The target is a PIN domain-containing protein from Cyanophyceae.

Target sequence: MTVFAVVLDSCVLYPMYLRDTLLCAAEAGLYQPYWTEEILEGAFGNLIKDERITPQKADSLYKLVNKAFPEAMIPVTPKLIPCMDNHEGDRHVLAAALIAKAQVIVSDNLKHFPESSLNQFRVEAQSADTFLTFLWDLSPETMVDVLRTQVKGKKKPKLTILDLLDRLKEQTPTLVQRYQTFNQ

Starting minibinder sequence: REEIERKIRKIERKMLALAPRFWKEYRKLKRKGKKEEAKEVFDEFVDKFIKYHKEYKRLKEELKRA

A model of the two together, with the target as the first chain:
């Protein structure tokens, strides 16, 4: 099994079910996730702003994520930001990819990561759907286990596999289709 | 023109080589709780990368004129 370095952008960590799927896949050993303080603040801060969670729940989530992935946090300094030429608000994401020598940045804001900005660092940006579909194609059985474990762990509210697929369908339609074909 | 392009490839290789070496050492020090040494390694990486990137930009500008 090949483990490779991936930076997860704020936009793929904001939606609860997508975040959970991505992190469960990482816990299964399919890839090594990385993020910055600003990435987590962007995801969890917007959840607070949008009144999806309380500040207390956001703090708990922040601690839980960092405890589960203690080596995922990448230091970024303001000094590196001027060396990046992608979208201004996402330069810390590209800097993190440089530092971690990540192969992939997972983001649904792909226009913020033009190829011309990433090529010098040998990094590729992928949507969450493209990335999760790639992981599926590497090991369909592992990804089935990831999704089934995700469902079994949800008790409030109780979640079925059909509910999970329905919630993932908008952002990761190809992944959902892979699961349905594989499991009929 | 050819000389400038060769220098650009060389500096690109130097920039790409910095991150793996730094990250390996940084993680090792962080695991041992050696925060000050980890910061020192990080600061050294940043200084070197900025110097190489500044030269990279200079060479790219020179290439435009050639």
């Amino acid at each position: 099994m090949t483990v490779f370095a991936v930076v997860l952008d704020s936009c793929v960590l904001y939606p609860m079910y997508l975040r959970d799927t991505l992190l469960c896949a990482a816990e299964a050993g399919l890839y090594q996730p990385y993020w910055t303080e600003e990435i987590l603040e962007g995801a969890f801060g917007n959840l607070i702003k949008d009144e999806r969670i309380t500040p207390q729940k956001a703090d708990s989530l922040y601690k839980l994520v960092n405890k589960a992935f203690p080596e995922a946090m990448i230091p970024v300094t303001p000094k590196l930001i001027p060396c990046m030429d992608n979208h201004e608000g996402d330069r810390h994401v590209l800097a993190a990819a440089l530092i971690a020598k990540a192969q992939v940045i997972v983001s649904d804001n792909l226009k913020h990561f033009p190829e011309s900005s990433l090529n010098q660092f040998r990094v590729e940006a992928q949507s969450a759907d493209t990335f999760l579909t790639f992981l599926w194609d590497l090991s369909p059985e592992t990804m089935v286990d990831v999704l089934r474990t995700q469902v079994k762990g949800k008790k409030k509210p109780k979640l079925t596999i059909l509910d999970l697929l329905d919630r993932l369908k908008e952002q990761t339609p190809t992944l959902v289709q892979r699961y349905q074909t594989f499991n009929q | 023109r050819e000389e400038i392009e060769r220098k650009i490839r060389k500096i690109e290789r130097k920039m790409l080589a910095l991150a793996p070496r730094f990250w390996k050492e940084y993680r090792k020090l962080k695991r041992k709780g050696k925060k000050e040494e980890a910061k020192e390694v990080f600061d050294e990486f940043v200084d070197k990368f900025i110097k190489y990137h500044k030269e990279y930009k200079r060479l790219k500008e020179e290439l435009k004129r050639a």

All structures and binding outcomes here are computed predictions, plausible but unmeasured.

## Variant 1

Is editing the binder's tyrosine 56 to tryptophan worthwhile for tighter binding?

No, it is predicted to bind worse than the starting design. Tyr56 only grazes the target's Gln120, and the variant cannot be placed reliably, so contacts do not explain the loss.

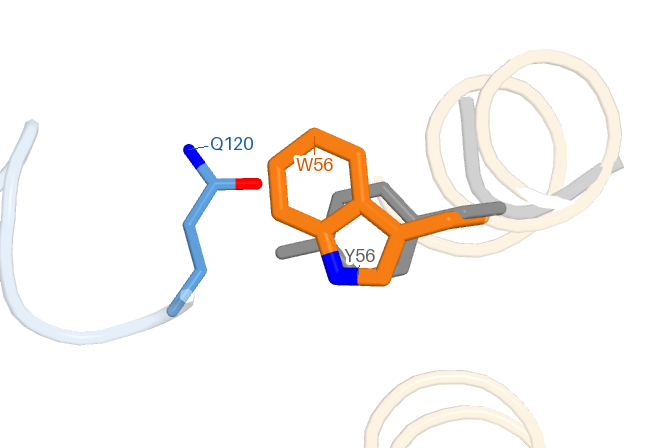
Tyrosine 56 to tryptophan near Gln120, with the old side chain gray, the new one orange and target residues blue. Each close-up shows one of several predicted models, with close polar atoms joined by dashes; only those that persist from model to model count as bonds in the text.

## Variant 2

How does valine 46 to histidine affect the bound state?

The modelled complex is strongly destabilised. Val46 rests against the target's Thr77, Lys79 and Leu80, whereas the variant finds no dependable binding position. Histidine may be too bulky here.

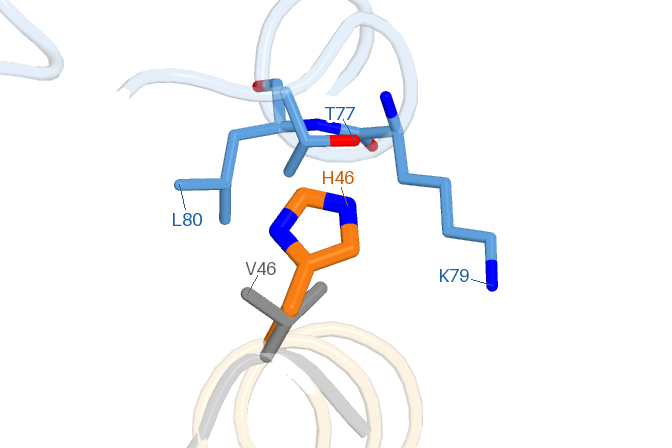
Valine 46 to histidine, overlaid on the earlier pose, with target Thr77, Lys79 and Leu80.

## Variant 3

Does phenylalanine 49 to leucine outperform the starting design?

No, it is predicted to underperform. Phe49 lies against the target's Leu80, Cys83, Leu98 and Phe121. The variant's placement is uncertain, but leucine probably fills this hydrophobic patch less fully.

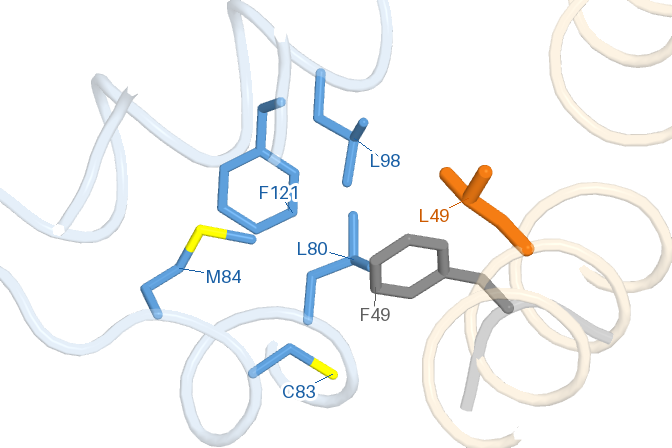
Phenylalanine 49 to leucine among target Leu80, Cys83, Met84, Leu98 and Phe121.

## Variant 4

Would editing phenylalanine 42 to asparagine make binding suffer?

No, predicted binding improves, making this the best design so far. Phe42 covers the target's Pro75, Val76 and Thr77, while Asn42 just brushes Pro75 and Thr77. Elsewhere, binder Ala19 gains target Leu98, and binder Phe49 gains target Met84. Removing the ring may let the helices settle better.

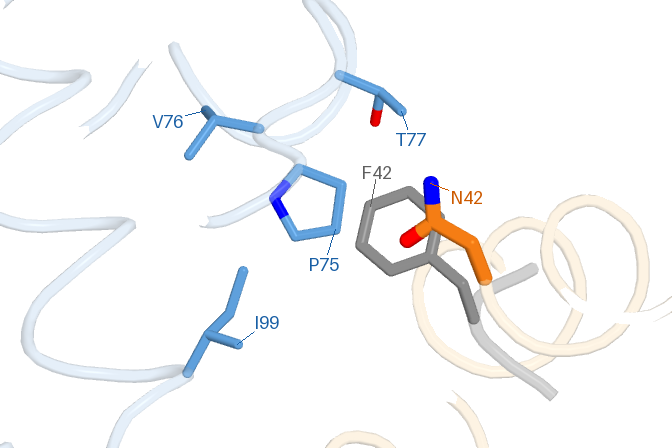
Phenylalanine 42 to asparagine beside target Pro75, Val76, Thr77 and Ile99.

## Variant 5

What is the binding verdict on alanine 19 to glutamate?

Unfavorable: predicted binding is weaker than in the best design so far. Position 19 trades target Leu98 for Lys101, without forming a salt bridge. Despite gains elsewhere, the binder's Leu16, Phe22 and Trp23 each lose a hydrophobic contact, suggesting that the larger, charged residue shifts the helix.

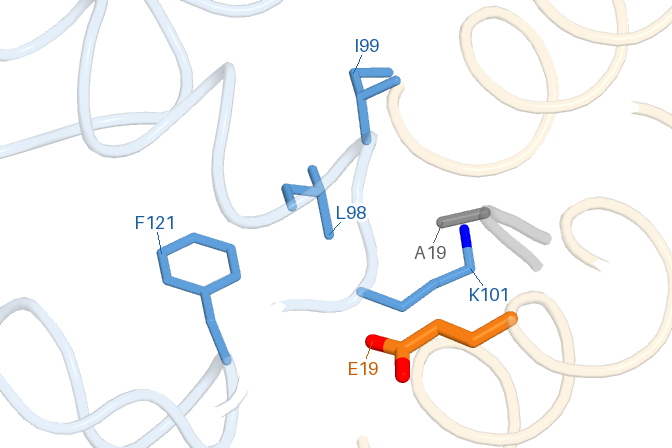
Alanine 19 to glutamate near target Leu98, Ile99, Lys101 and Phe121.

## Variant 6

Is the arginine 27 to tyrosine variant worth synthesizing for tighter binding?

No, it is expected to bind far worse. Arg27 forms a salt bridge with the target's Glu71, which neutral tyrosine cannot replace. No reliable complex emerges; lost charge and an awkward ring may both contribute.

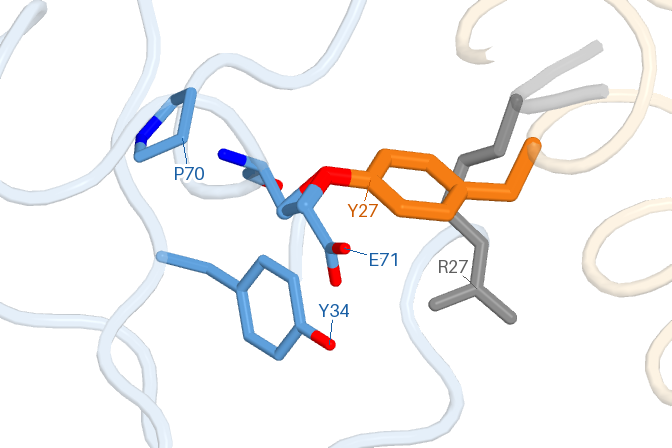
Arginine 27 to tyrosine near target Tyr34, Pro70 and Glu71.

## Variant 7

How do leucine 16 to valine and histidine 53 to lysine together affect the bound state?

It is predicted to be destabilised. Val16 still meets the target's Phe121. Lys53 retains the hydrogen bond to target Cys83's backbone, adding a salt bridge to Asp85 and a hydrogen bond to Gln120. However, binder Val46 loses target Leu80. Extra polar contacts guarantee nothing, and neither edit can be blamed alone.

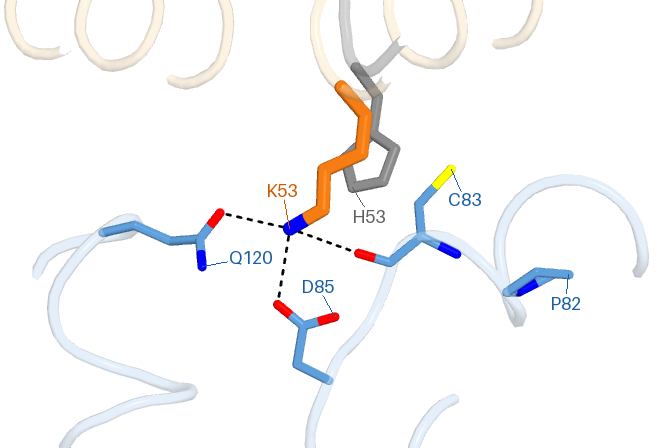
Histidine 53 to lysine with target Pro82, Cys83, Asp85 and Gln120.

## Variant 8

Does phenylalanine 49 to methionine outperform the best design so far?

No, its computed binding is far weaker. Phe49 now contacts the target's Leu80, Cys83, Met84 and Leu98, while the variant has no trustworthy placement. Together with the leucine result, this suggests that the patch prefers a broad, rigid ring.

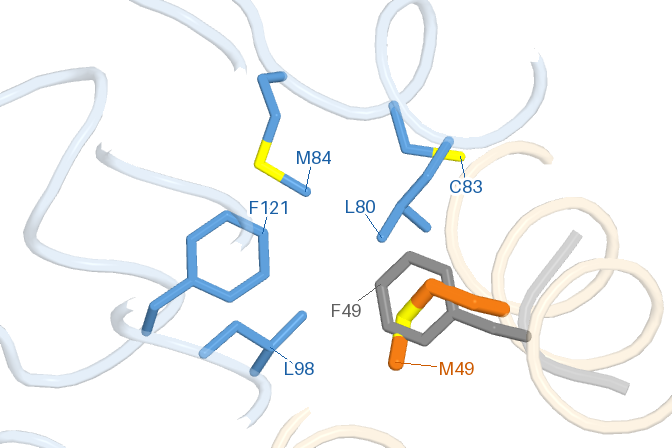
Phenylalanine 49 to methionine among target Leu80, Cys83, Met84, Leu98 and Phe121.

## Variant 9

Would editing methionine 15 to tryptophan hurt binding?

No, predicted binding improves greatly, and the edit is kept. Met15, in the first helix, has no consistent partner. Trp15 lies against the target's Gln120 and Phe121 and hydrogen-bonds to Gln120's backbone. Its large ring, bearing a hydrogen-bond donor, appears to extend the interface along this loop.

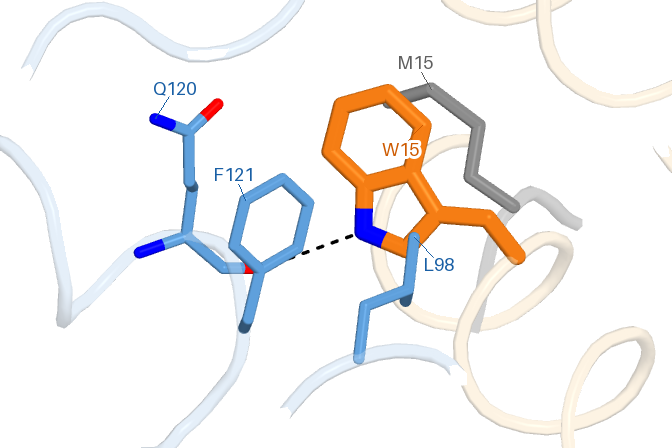
Methionine 15 to tryptophan near target Leu98, Gln120 and Phe121.

## Variant 10

What is the binding verdict on valine 46 to threonine?

Favorable: modelled binding strengthens, and the edit carries forward. Thr46 stays against the target's Lys79 and Leu80 and now hydrogen-bonds to Thr77. Binder Asn42 gains a hydrogen bond to target Pro75's backbone, though binder Pro20 loosens from target Lys101. Unlike histidine, threonine adds polarity at valine's size, which probably suits the space.

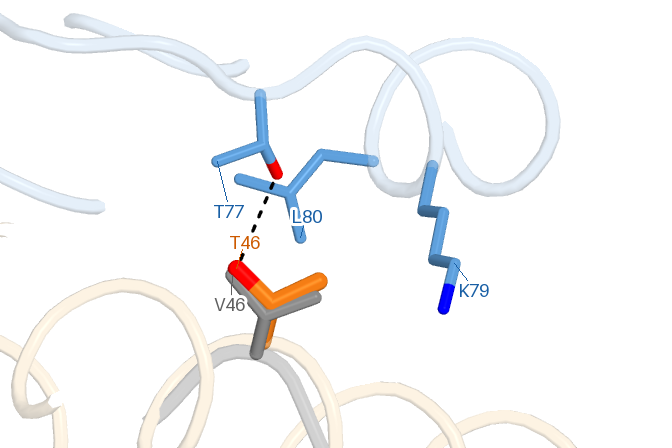
Valine 46 to threonine beside target Thr77, Lys79 and Leu80.

## Variant 11

Is the tyrosine 56 to asparagine variant worth making for tighter binding?

Probably not; predicted binding is about the same, so Tyr56 stays. Asn56 largely gives up tyrosine's contact with the target's Gln120. A new hydrogen bond from binder Lys60 to that glutamine may compensate.

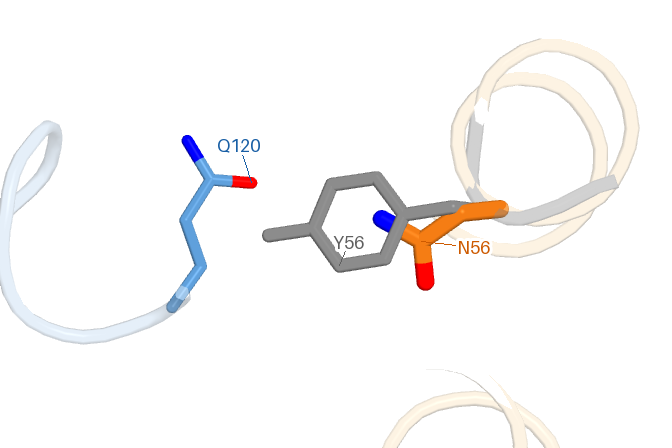
Tyrosine 56 to asparagine beside target Gln120.

## Variant 12

What does lysine 28 to arginine do to the bound state?

Its modelled stability is essentially unaltered, and the edit is dropped. Both residues are positively charged, and neither consistently touches the target.

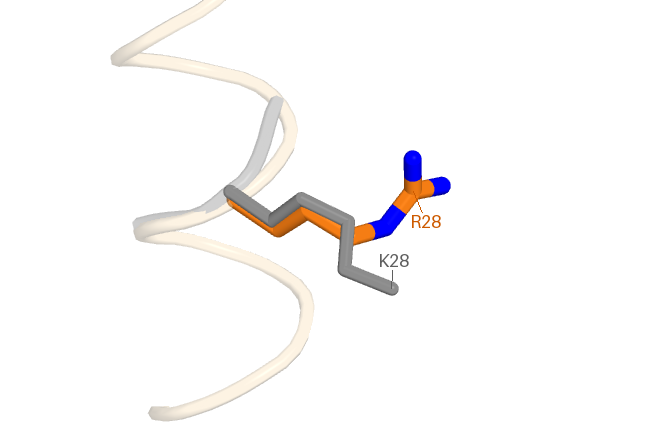
Lysine 28 to arginine, with no target residue close enough to draw.

## Variant 13

Does lysine 64 to alanine outperform the best design so far?

No, they are predicted to perform alike, so Lys64 stays. Near the end of the second helix, neither side chain makes lasting contact with the target.

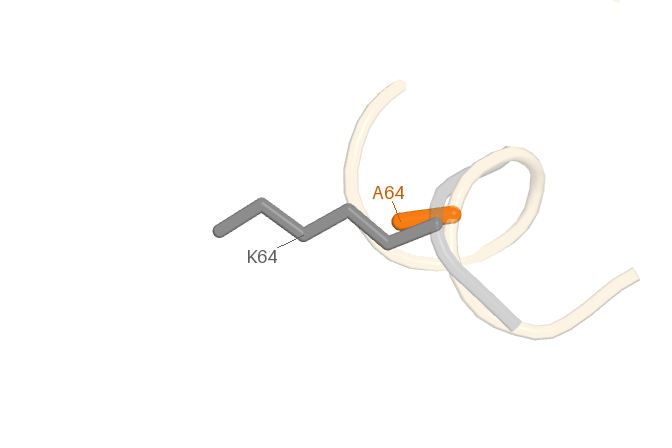
Lysine 64 to alanine, with no target residue nearby.

## Variant 14

Would binding suffer from combining proline 20 to glutamate with tyrosine 56 to tryptophan?

No, it is expected to improve, and both edits are kept. Where Pro20 skims the target's Ile99 and Lys101, Glu20 forms a salt bridge with Lys101. Trp56 keeps tyrosine's contact with target Gln120, while binder Arg27 loses its bridge to target Glu71.

The new charge pair and the removal of a helix-straining proline plausibly help. Trp56 alone was unfavorable, but in a different background, so the credit here cannot be divided.

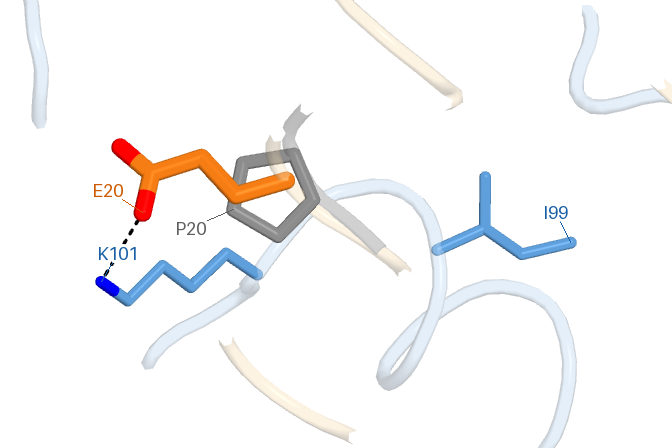
Proline 20 to glutamate near target Ile99 and Lys101.

## Variant 15

What is the binding verdict on tryptophan 23 to phenylalanine?

Indifferent: no real change is predicted, so Trp23 stays. Both rings contact the target's Tyr34, Ile74 and Ile99, and phenylalanine exchanges Pro75 for Ala100. A smaller aromatic seems sufficient.

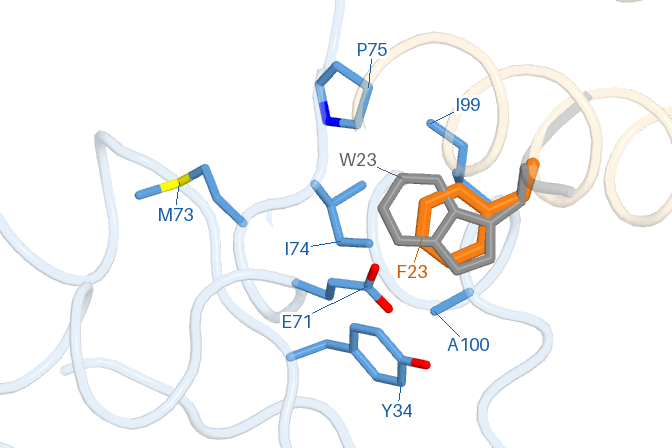
Tryptophan 23 to phenylalanine among target residues including Tyr34, Ile74, Pro75, Ile99 and Ala100.

## What the predictions favor

The best design overall carries Trp15, Glu20, Asn42, Thr46 and Trp56, and is predicted to bind far better than the start.

Final sequence: REEIERKIRKIERKWLALAERFWKEYRKLKRKGKKEEAKEVNDEFTDKFIKYHKEWKRLKEELKRA

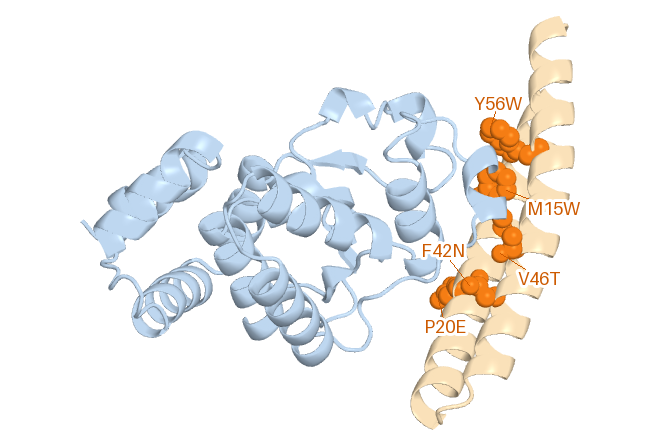
The final complex, with the target pale blue, the binder pale orange and changed side chains as orange spheres.

The predictions favor aromatic binder residues at three sites: phenylalanine at 49 against target Leu80, Cys83 and Leu98; tryptophan at 15 against target Gln120 and Phe121; and either ring at 23 against target Tyr34, Ile74 and Ile99. Small polar residues, the binder's Asn42 and Thr46, suit the target loop containing Pro75 and Thr77. Binder Glu20 and Arg31 pair with target Lys101 and Glu71, though neither was tested alone.

The predictions disfavor leucine or methionine at binder position 49, histidine's bulk at 46, glutamate at 19 and tyrosine at 27. Position 56 shows no clear preference, and the edits at 28 and 64, outside the interface, make little difference.